The target was a phosphopantetheine-binding protein from Streptomyces.

Target sequence: MQSELDVMEKKIAALWAEALGLDSVAGDEDFFDLGGTSITAIRLLPEIAEEFGVEPSIGVIFDHPTAREMAAALAELGAEAGV

Starting nanobody, numbered sequentially along the chain like the target: QVQLVESGGGLVQAGDSLRLSCAASGRTFNSYFAGWFRQALGKEREFVAVIRLRTGRAYYTDSVKGRFTISRDNAKNTVYLQMNSLKPEDTAVYYCARDEGGLAGPYYSEDGYDYWGQGTQVTVSS

Modelled complex:
């Protein structure tokens, strides 16, 4: 469980880095502090669905704005890190 | 379709505290964030604080961290700004703001917000 969340966190951080035009994103860096907006969040939803097999609402990103928090939220929705 | 009304401004002395309120009415169900900006005489309006209404997660400009606290009471559709240890440089008209359907820009930019109040004056004398 913990190592699975660590893998998910790294994948989410990579998605965020790509969407925000950054080289990298740490697991505790806040999407909105990094310049995230509703537009960038909307573009992330299909990528999250493709990567993790769950379709979160945009509000999940608003509620869980770090990669670490988002990993935990997606796991609760049934997402898997591709064990 | 959302109306915002600020209250609680006034004249205080340096070191005092003041609590601002922002009551929202209308179709607030699409507001995800609520925030405070301020505008000092002769300056551009600047970001102060924002809160994610559902969770209470808050973001602050550096100059107010540790002194100001944003909070909300969702049952009353009201957002608060508790301002402690006030300084003369906090003197400004304070505006509350809300998004419609999510932030259209960064949270620290006016462009992120769709609805604005009329403002309430806070004056801090030395």
């Amino acid at each position: 469980m913990q190592s699975e969340l660590d893998v998910m966190e790294k994948k989410i951080a990579a998605l965020w880095a790509e969407a925000l035009g950054l080289d990298s994103v740490a697991g505790d860096e806040d999407f909105f502090d990094l310049g995230g907006t509703s537009i960038t969040a909307i573009r992330l939803l299909p990528e999250i669905a493709e990567e993790f097999g769950v379709e979160p609402s945009i509000g999940v990103i608003f509620d869980h704005p770090t990669a670490r928090e988002m990993a935990a939220a997606l796991a609760e929705l049934g997402a898997e890190a591709g064990v | 379709q959302v109306q915002l009304v600020e209250s609680g401004g006034g004249l205080v002395q340096a070191g005092d505290s003041l609590r601002l309120s922002c009551a929202a009415s209308g179709r607030t169900f699409n507001s995800y964030f609520a925030g405070w900006f301020r505008q000092a005489l002769g300056k551009e309006r600047e970001f102060v604080a924002v809160i994610r209404l559902r969770t209470g997660r808050a973001y602050y400009t550096d100059s107010v961290k540790g002194r100001f606290t944003i909070s909300r009471d969702n049952a009353k559709n009201t957002v608060y700004l508790q301002m402690n240890s006030l300084k003369p440089e906090d003197t400004a008209v304070y505006y509350c703001a809300r998004d419609e359907g999510g932030l259209a820009g960064p949270y620290y930019s006016e462009d992120g917000y769709d609805y604005w109040g009329q403002g309430t004056q806070v004056t801090v004398s030395s």

Every structure and binding effect described here was predicted by computation, not measured.

After the first trial's swaps, F29V/R52N/A58T/G102S, the binder was predicted to bind tighter, and this design became the baseline. In CDR2, R52 had lain against target F62 and formed a salt bridge with target D63; the shorter N52 hydrogen-bonded to that phenylalanine's backbone instead. Binder L103 also reached target F62, while binder Y59 left target F32. Positions 29 and 58 made no lasting contact, and S102 only grazed target S38. A backbone bond may have suited this spot better than a charge pair, though no swap was tested alone.

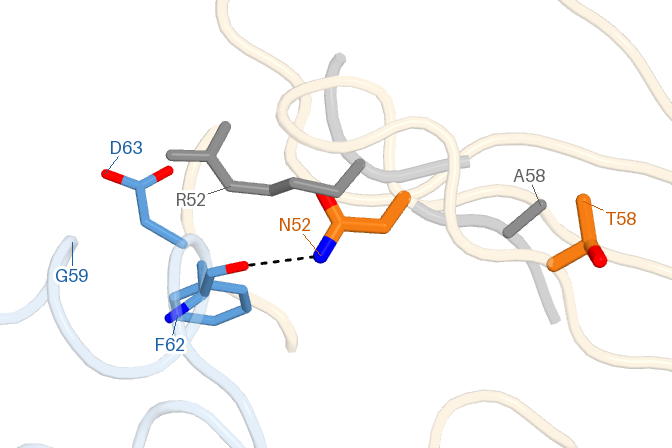
R52N and A58T with target G59, F62 and D63, with old side chains gray, new ones orange and target residues blue. In every panel, a dashed line is a polar contact in that particular model; only those that persist from model to model count as bonds in the text.

For T55I/G56E/L103I, computed binding to the target was higher, and all three swaps were carried forward. I55 kept the threonine's contact with target D63 and added target P65, whose nonpolar ring suits an aliphatic neighbor. In CDR3, I103 preserved the leucine's contacts with target F32 and F62 and its backbone hydrogen bonds to target S38, and also touched target T37. E56 stayed clear of the target, so closer packing seemed the likelier explanation.

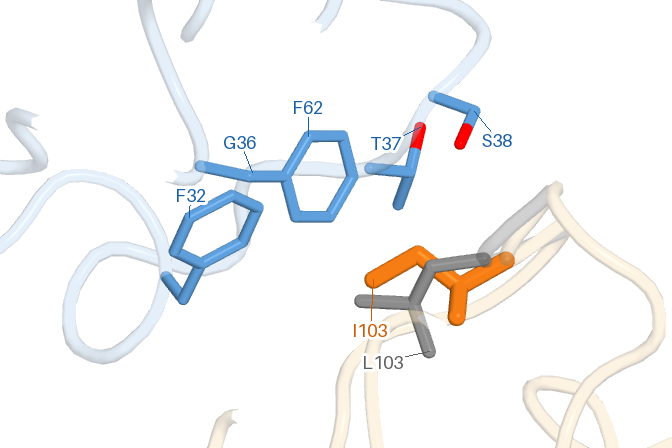
L103I with target F32, T37, S38 and F62.

With S102F/P106G/Y107F, predicted binding was much poorer. Y107 had rested against target F32 and hydrogen-bonded to target D33; phenylalanine, lacking the hydroxyl, lost the aspartate. G106 traded the proline's contact with target T37 for a backbone bond to target S38, and F102 found no partner. The binder shifted, drawing its F33 and I103 off target F32, and new hydrogen bonds from its Y32 apparently did not compensate.

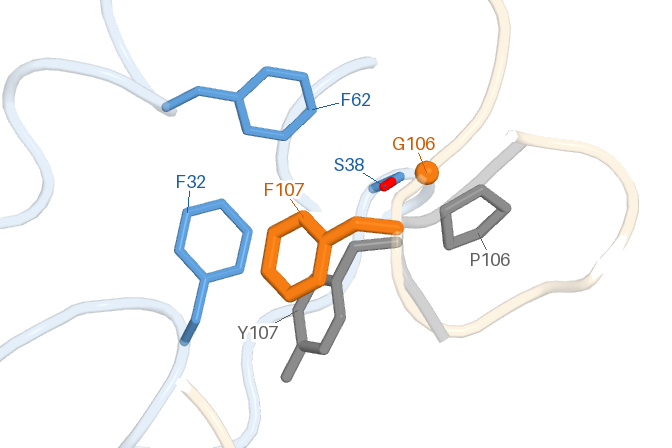
Y107F and P106G with target F32, S38 and F62, the old binder overlaid on the new pose.

The modelled interface after R57L/I103N/G105L/Y108T was far less stable. The binder could not be placed reliably, so only the old contacts offered clues. Leucine could not reproduce R57's salt bridges with target D30 and E69, and N103 put a polar amide where isoleucine had met the target's phenylalanines.

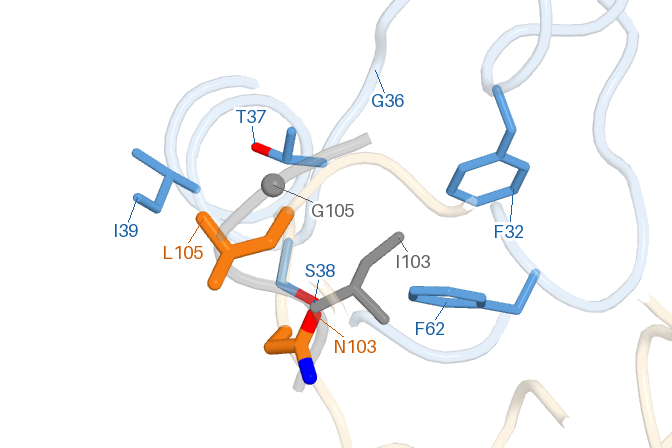
I103N and G105L with target F32, T37, S38 and F62, overlaid on the baseline pose.

After Y32A/I103F/G105R/Y107I, the binder was expected to bind much more loosely, and its position was uncertain. Alanine removed the CDR1 ring that had leaned on target F62, and I107 could not hydrogen-bond to target D33. F103 was still nonpolar but may have been too bulky.

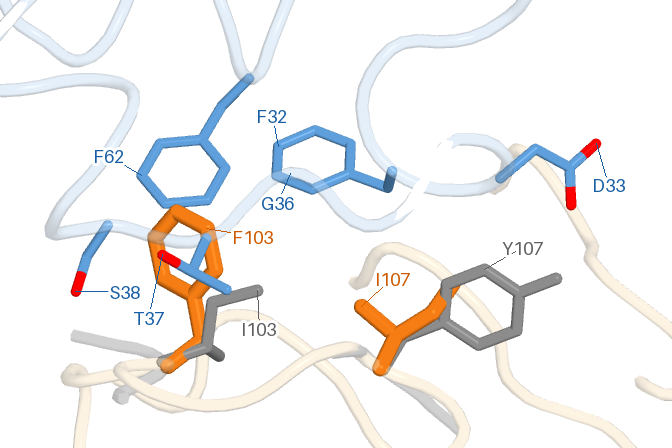
I103F and Y107I with target F32, D33, S38 and F62.

For F33T/N52L/I55F/P106V, predicted binding was far lower, with no dependable model of the complex. Binder F33 had touched both target F32 and F62, a span that threonine probably could not cover. L52 also lacked the amide that had bonded to the target's backbone.

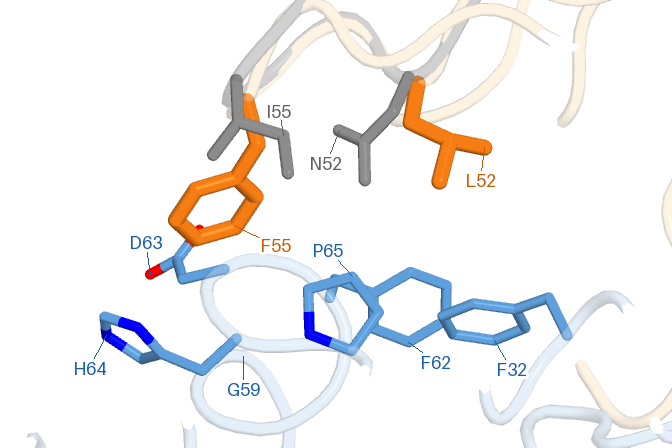
I55F and N52L with target F62, D63 and P65, overlaid on the baseline pose.

When Y32H/A104G/Y107L was made, binding was predicted to be much poorer. H32 still met target F62, and G104 gave up only glancing contacts. L107 kept target F32 but lost the hydrogen bond to target D33. Binder Y108 took over that bond, yet Y59 lost its contact with the aspartate and I103 left target F62. Bonding to the aspartate from elsewhere was apparently not enough.

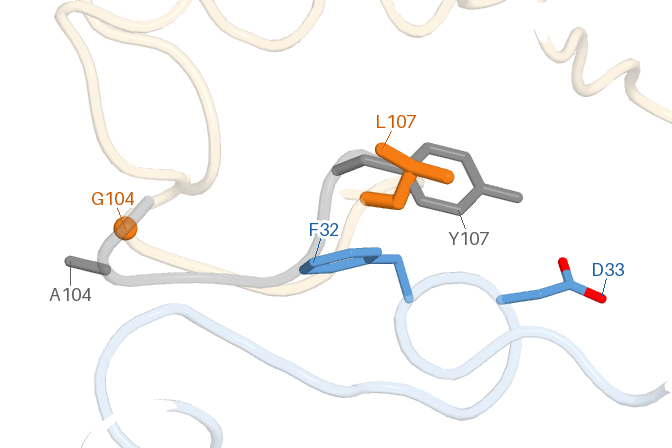
Y107L and A104G with target F32 and D33.

The computed interface after R54Y/I103T/G105Y was much less stable. Y54 exchanged a salt bridge with target D63 for contact with target G59 and F62. T103 made backbone hydrogen bonds with target T37, S38 and I39 but touched neither phenylalanine, and Y105 merely brushed target T37. Binder N52 lost its hydrogen bond, and I55 left target P65. The new polar bonds seemed a poor substitute for the lost packing.

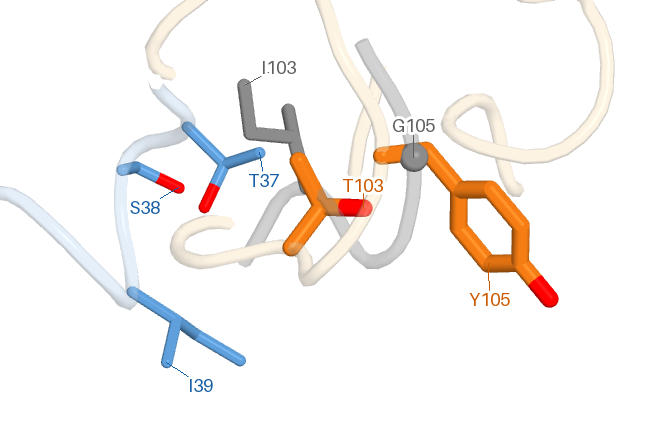
I103T and G105Y with target T37, S38 and I39, the old binder overlaid on the new pose.

After F33Y/R54G/S102G, the binder was predicted to bind far more loosely, and no trustworthy arrangement emerged. G54 had no side chain to offer target D63, while Y33 may have forced a hydroxyl into the nonpolar contact with target F32 and F62. G102 simply restored the starting residue.

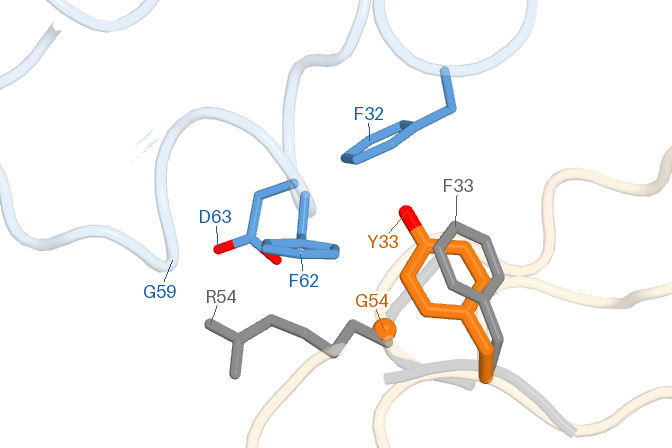
F33Y and R54G with target F32, F62 and D63, overlaid on the baseline pose.

For Y32R/F33Y/R54T/S102G, expected binding was much lower, and the binder's placement was unresolved. This trial shared two swaps with the previous one, put a flexible cation in place of the ring beside target F62, and removed the charge that had paired with target D63.

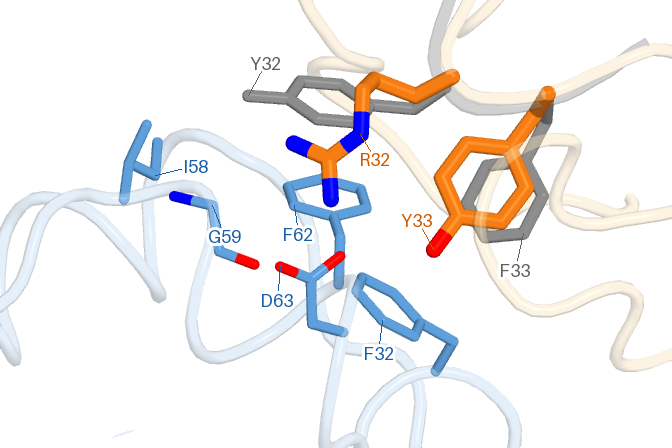
F33Y and Y32R with target F32, F62 and D63, overlaid on the baseline pose.

With Y32M/R54W/I103M/P106S, predicted binding was far poorer, without a credible complex. Flexible methionines replaced two more rigid side chains that had met target F62, so nonpolar character alone may not have sufficed. Tryptophan also ruled out the salt bridge to target D63.

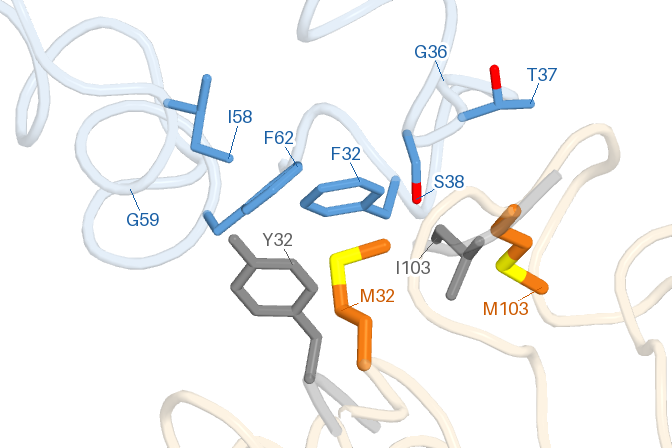
I103M and Y32M with target F32, S38 and F62.

The interface after R54N/D99E/G105N/G112S was predicted to be more stable, and this design became the baseline. N54 replaced the salt bridge to target D63 with a hydrogen bond, showing that a positive charge was dispensable there. Binder Y32 gained contact with target G59. N105, like the glycine before it, only skimmed target T37, and positions 99 and 112 had no persistent contact. A compact amide may have served the aspartate well, but the gain belonged to the whole set.

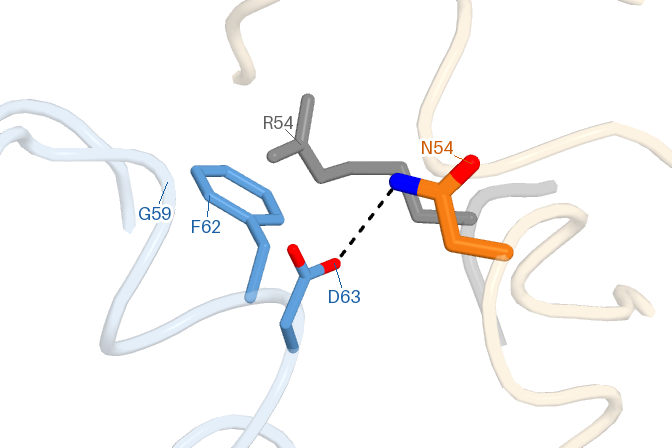
R54N with target G59, F62 and D63.

After F33L/R57K/Y59F/I103V, the binder was expected to bind much more loosely and could not be positioned with confidence. Each swap was conservative, but each removed something. K57 kept the charge without the broad guanidinium that had engaged target D30 and E69, and F59 lacked the hydroxyl for bonding to target D30. L33 and V103 offered the target's phenylalanines less surface.

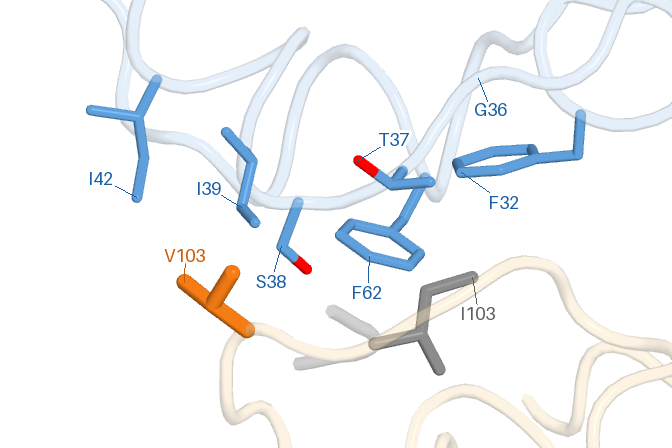
I103V with target F32, S38 and F62, overlaid on the baseline pose.

For Y32S/F33K/N105G/P106F, computed binding was far lower, and the model was unreliable. Both CDR1 rings facing target F62 gave way to polar side chains. Replacing P106, which had sat against target T37, may also have loosened CDR3.

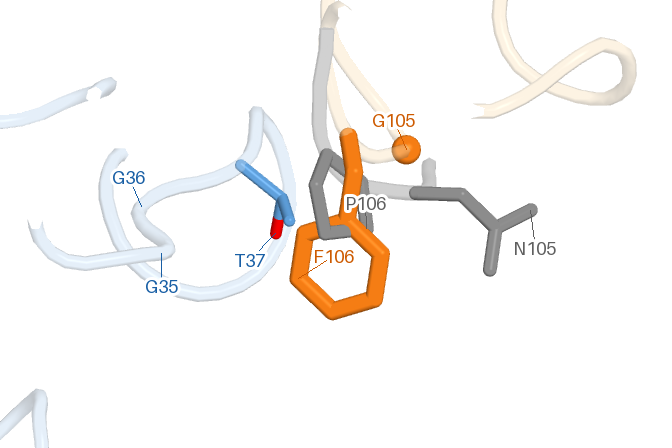
P106F and N105G with target G35, G36 and T37, overlaid on the baseline pose.

When I55Y/Y59M/Y107K was made, predicted binding was much poorer, with no well-defined complex. The tyrosines that had hydrogen-bonded to target D30 and D33 were both gone, and a lysine that might have paired with an aspartate did not rescue the design. Y55 may have crowded target P65.

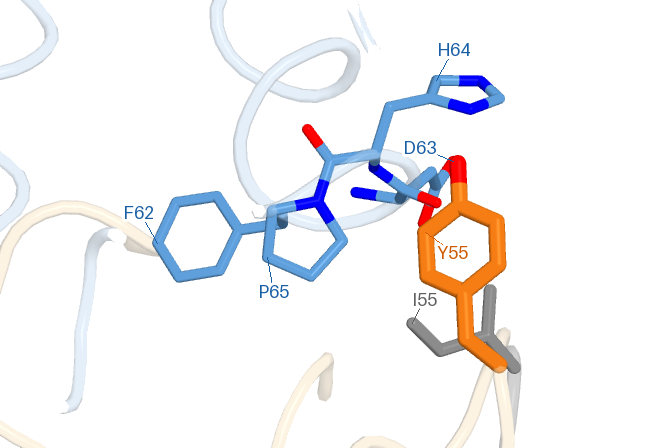
I55Y with target F62, D63 and P65, overlaid on the baseline pose.

The modelled interface after Y32H/F33W/R57L/N105Y was far less stable, and its geometry was doubtful. The CDR1 side chains remained aromatic but changed size, perhaps spoiling their fit against target F62. L57 again removed the charge that had paired with target D30 and E69.

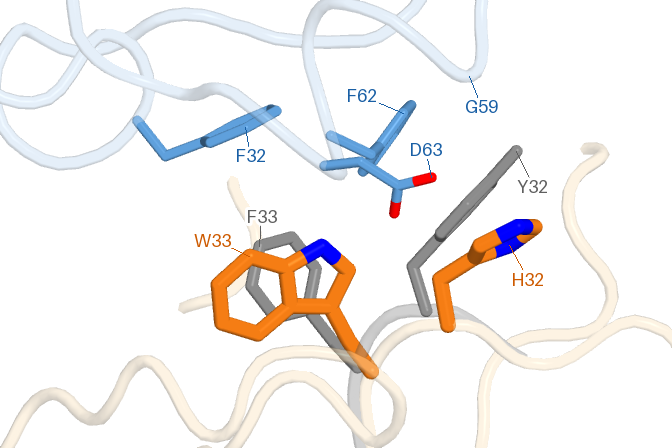
Y32H and F33W with target F32, G59 and F62, overlaid on the baseline pose.

After Y32H/F33Y/N54T/S102Y, the binder was predicted to bind much more loosely, leaving no dependable contacts to inspect. Both rings beside target F62 were altered, T54 may have been too short to reach target D63, and Y102 added bulk near target S38.

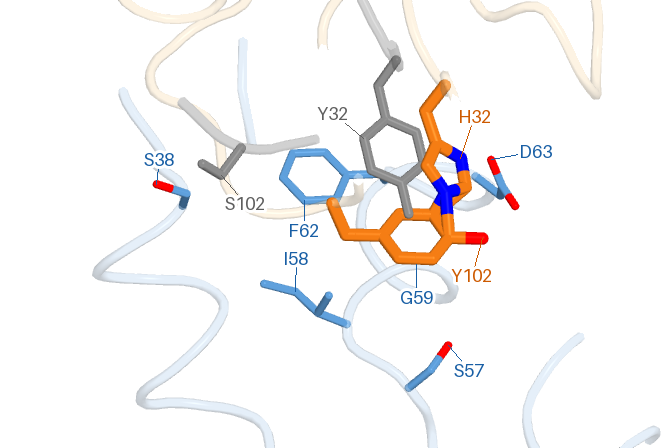
Y32H and S102Y with target S38, G59 and F62.

For Y32H/F33Y/N54V/Y107L, expected binding was far lower, and the binder's orientation was unsettled. Besides repeating those CDR1 swaps, this trial removed the side-chain groups that had hydrogen-bonded to target D63 and D33.

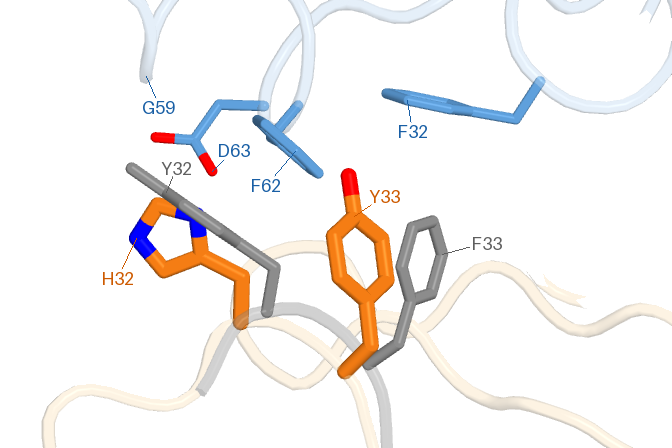
F33Y and Y32H with target F32, G59 and F62, overlaid on the baseline pose.

The best design combined F29V/R52N/A58T/G102S, T55I/G56E/L103I and R54N/D99E/G105N/G112S. It was predicted to bind far better than the starting nanobody, with a confidently modelled interface.

Final sequence: QVQLVESGGGLVQAGDSLRLSCAASGRTVNSYFAGWFRQALGKEREFVAVINLNIERTYYTDSVKGRFTISRDNAKNTVYLQMNSLKPEDTAVYYCAREEGSIANPYYSEDSYDYWGQGTQVTVSS

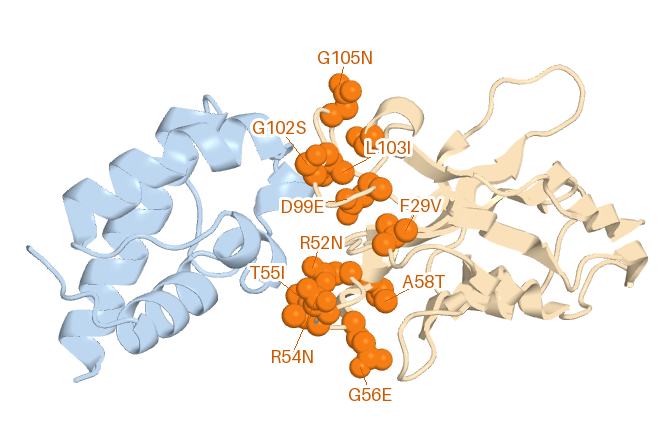
The final complex, with the target pale blue, the binder pale orange and side chains that differ from the start as orange spheres.

The predictions favored close nonpolar packing around target F32 and F62, supplied by binder Y32, F33 and I103, with the backbone of I103 bonded to target S38. Binder I55 covered target P65, and P106 met target T37. The target's acidic residues were best served by hydrogen-bond donors: arginine at binder position 57 for D30 and E69, tyrosines at 59 and 107 for D30 and D33, and asparagine at 54 for D63. Another asparagine, at 52, bonded to the backbone of target F62.

The predictions disfavored designs that replaced the binder's F33, Y32, R57 or P106, removed the hydroxyl at 59 or 107, put an aromatic ring at 55, or departed from isoleucine or leucine at 103. Because swaps always came in groups, these preferences remained inferences about combinations, with no single residue's contribution isolated.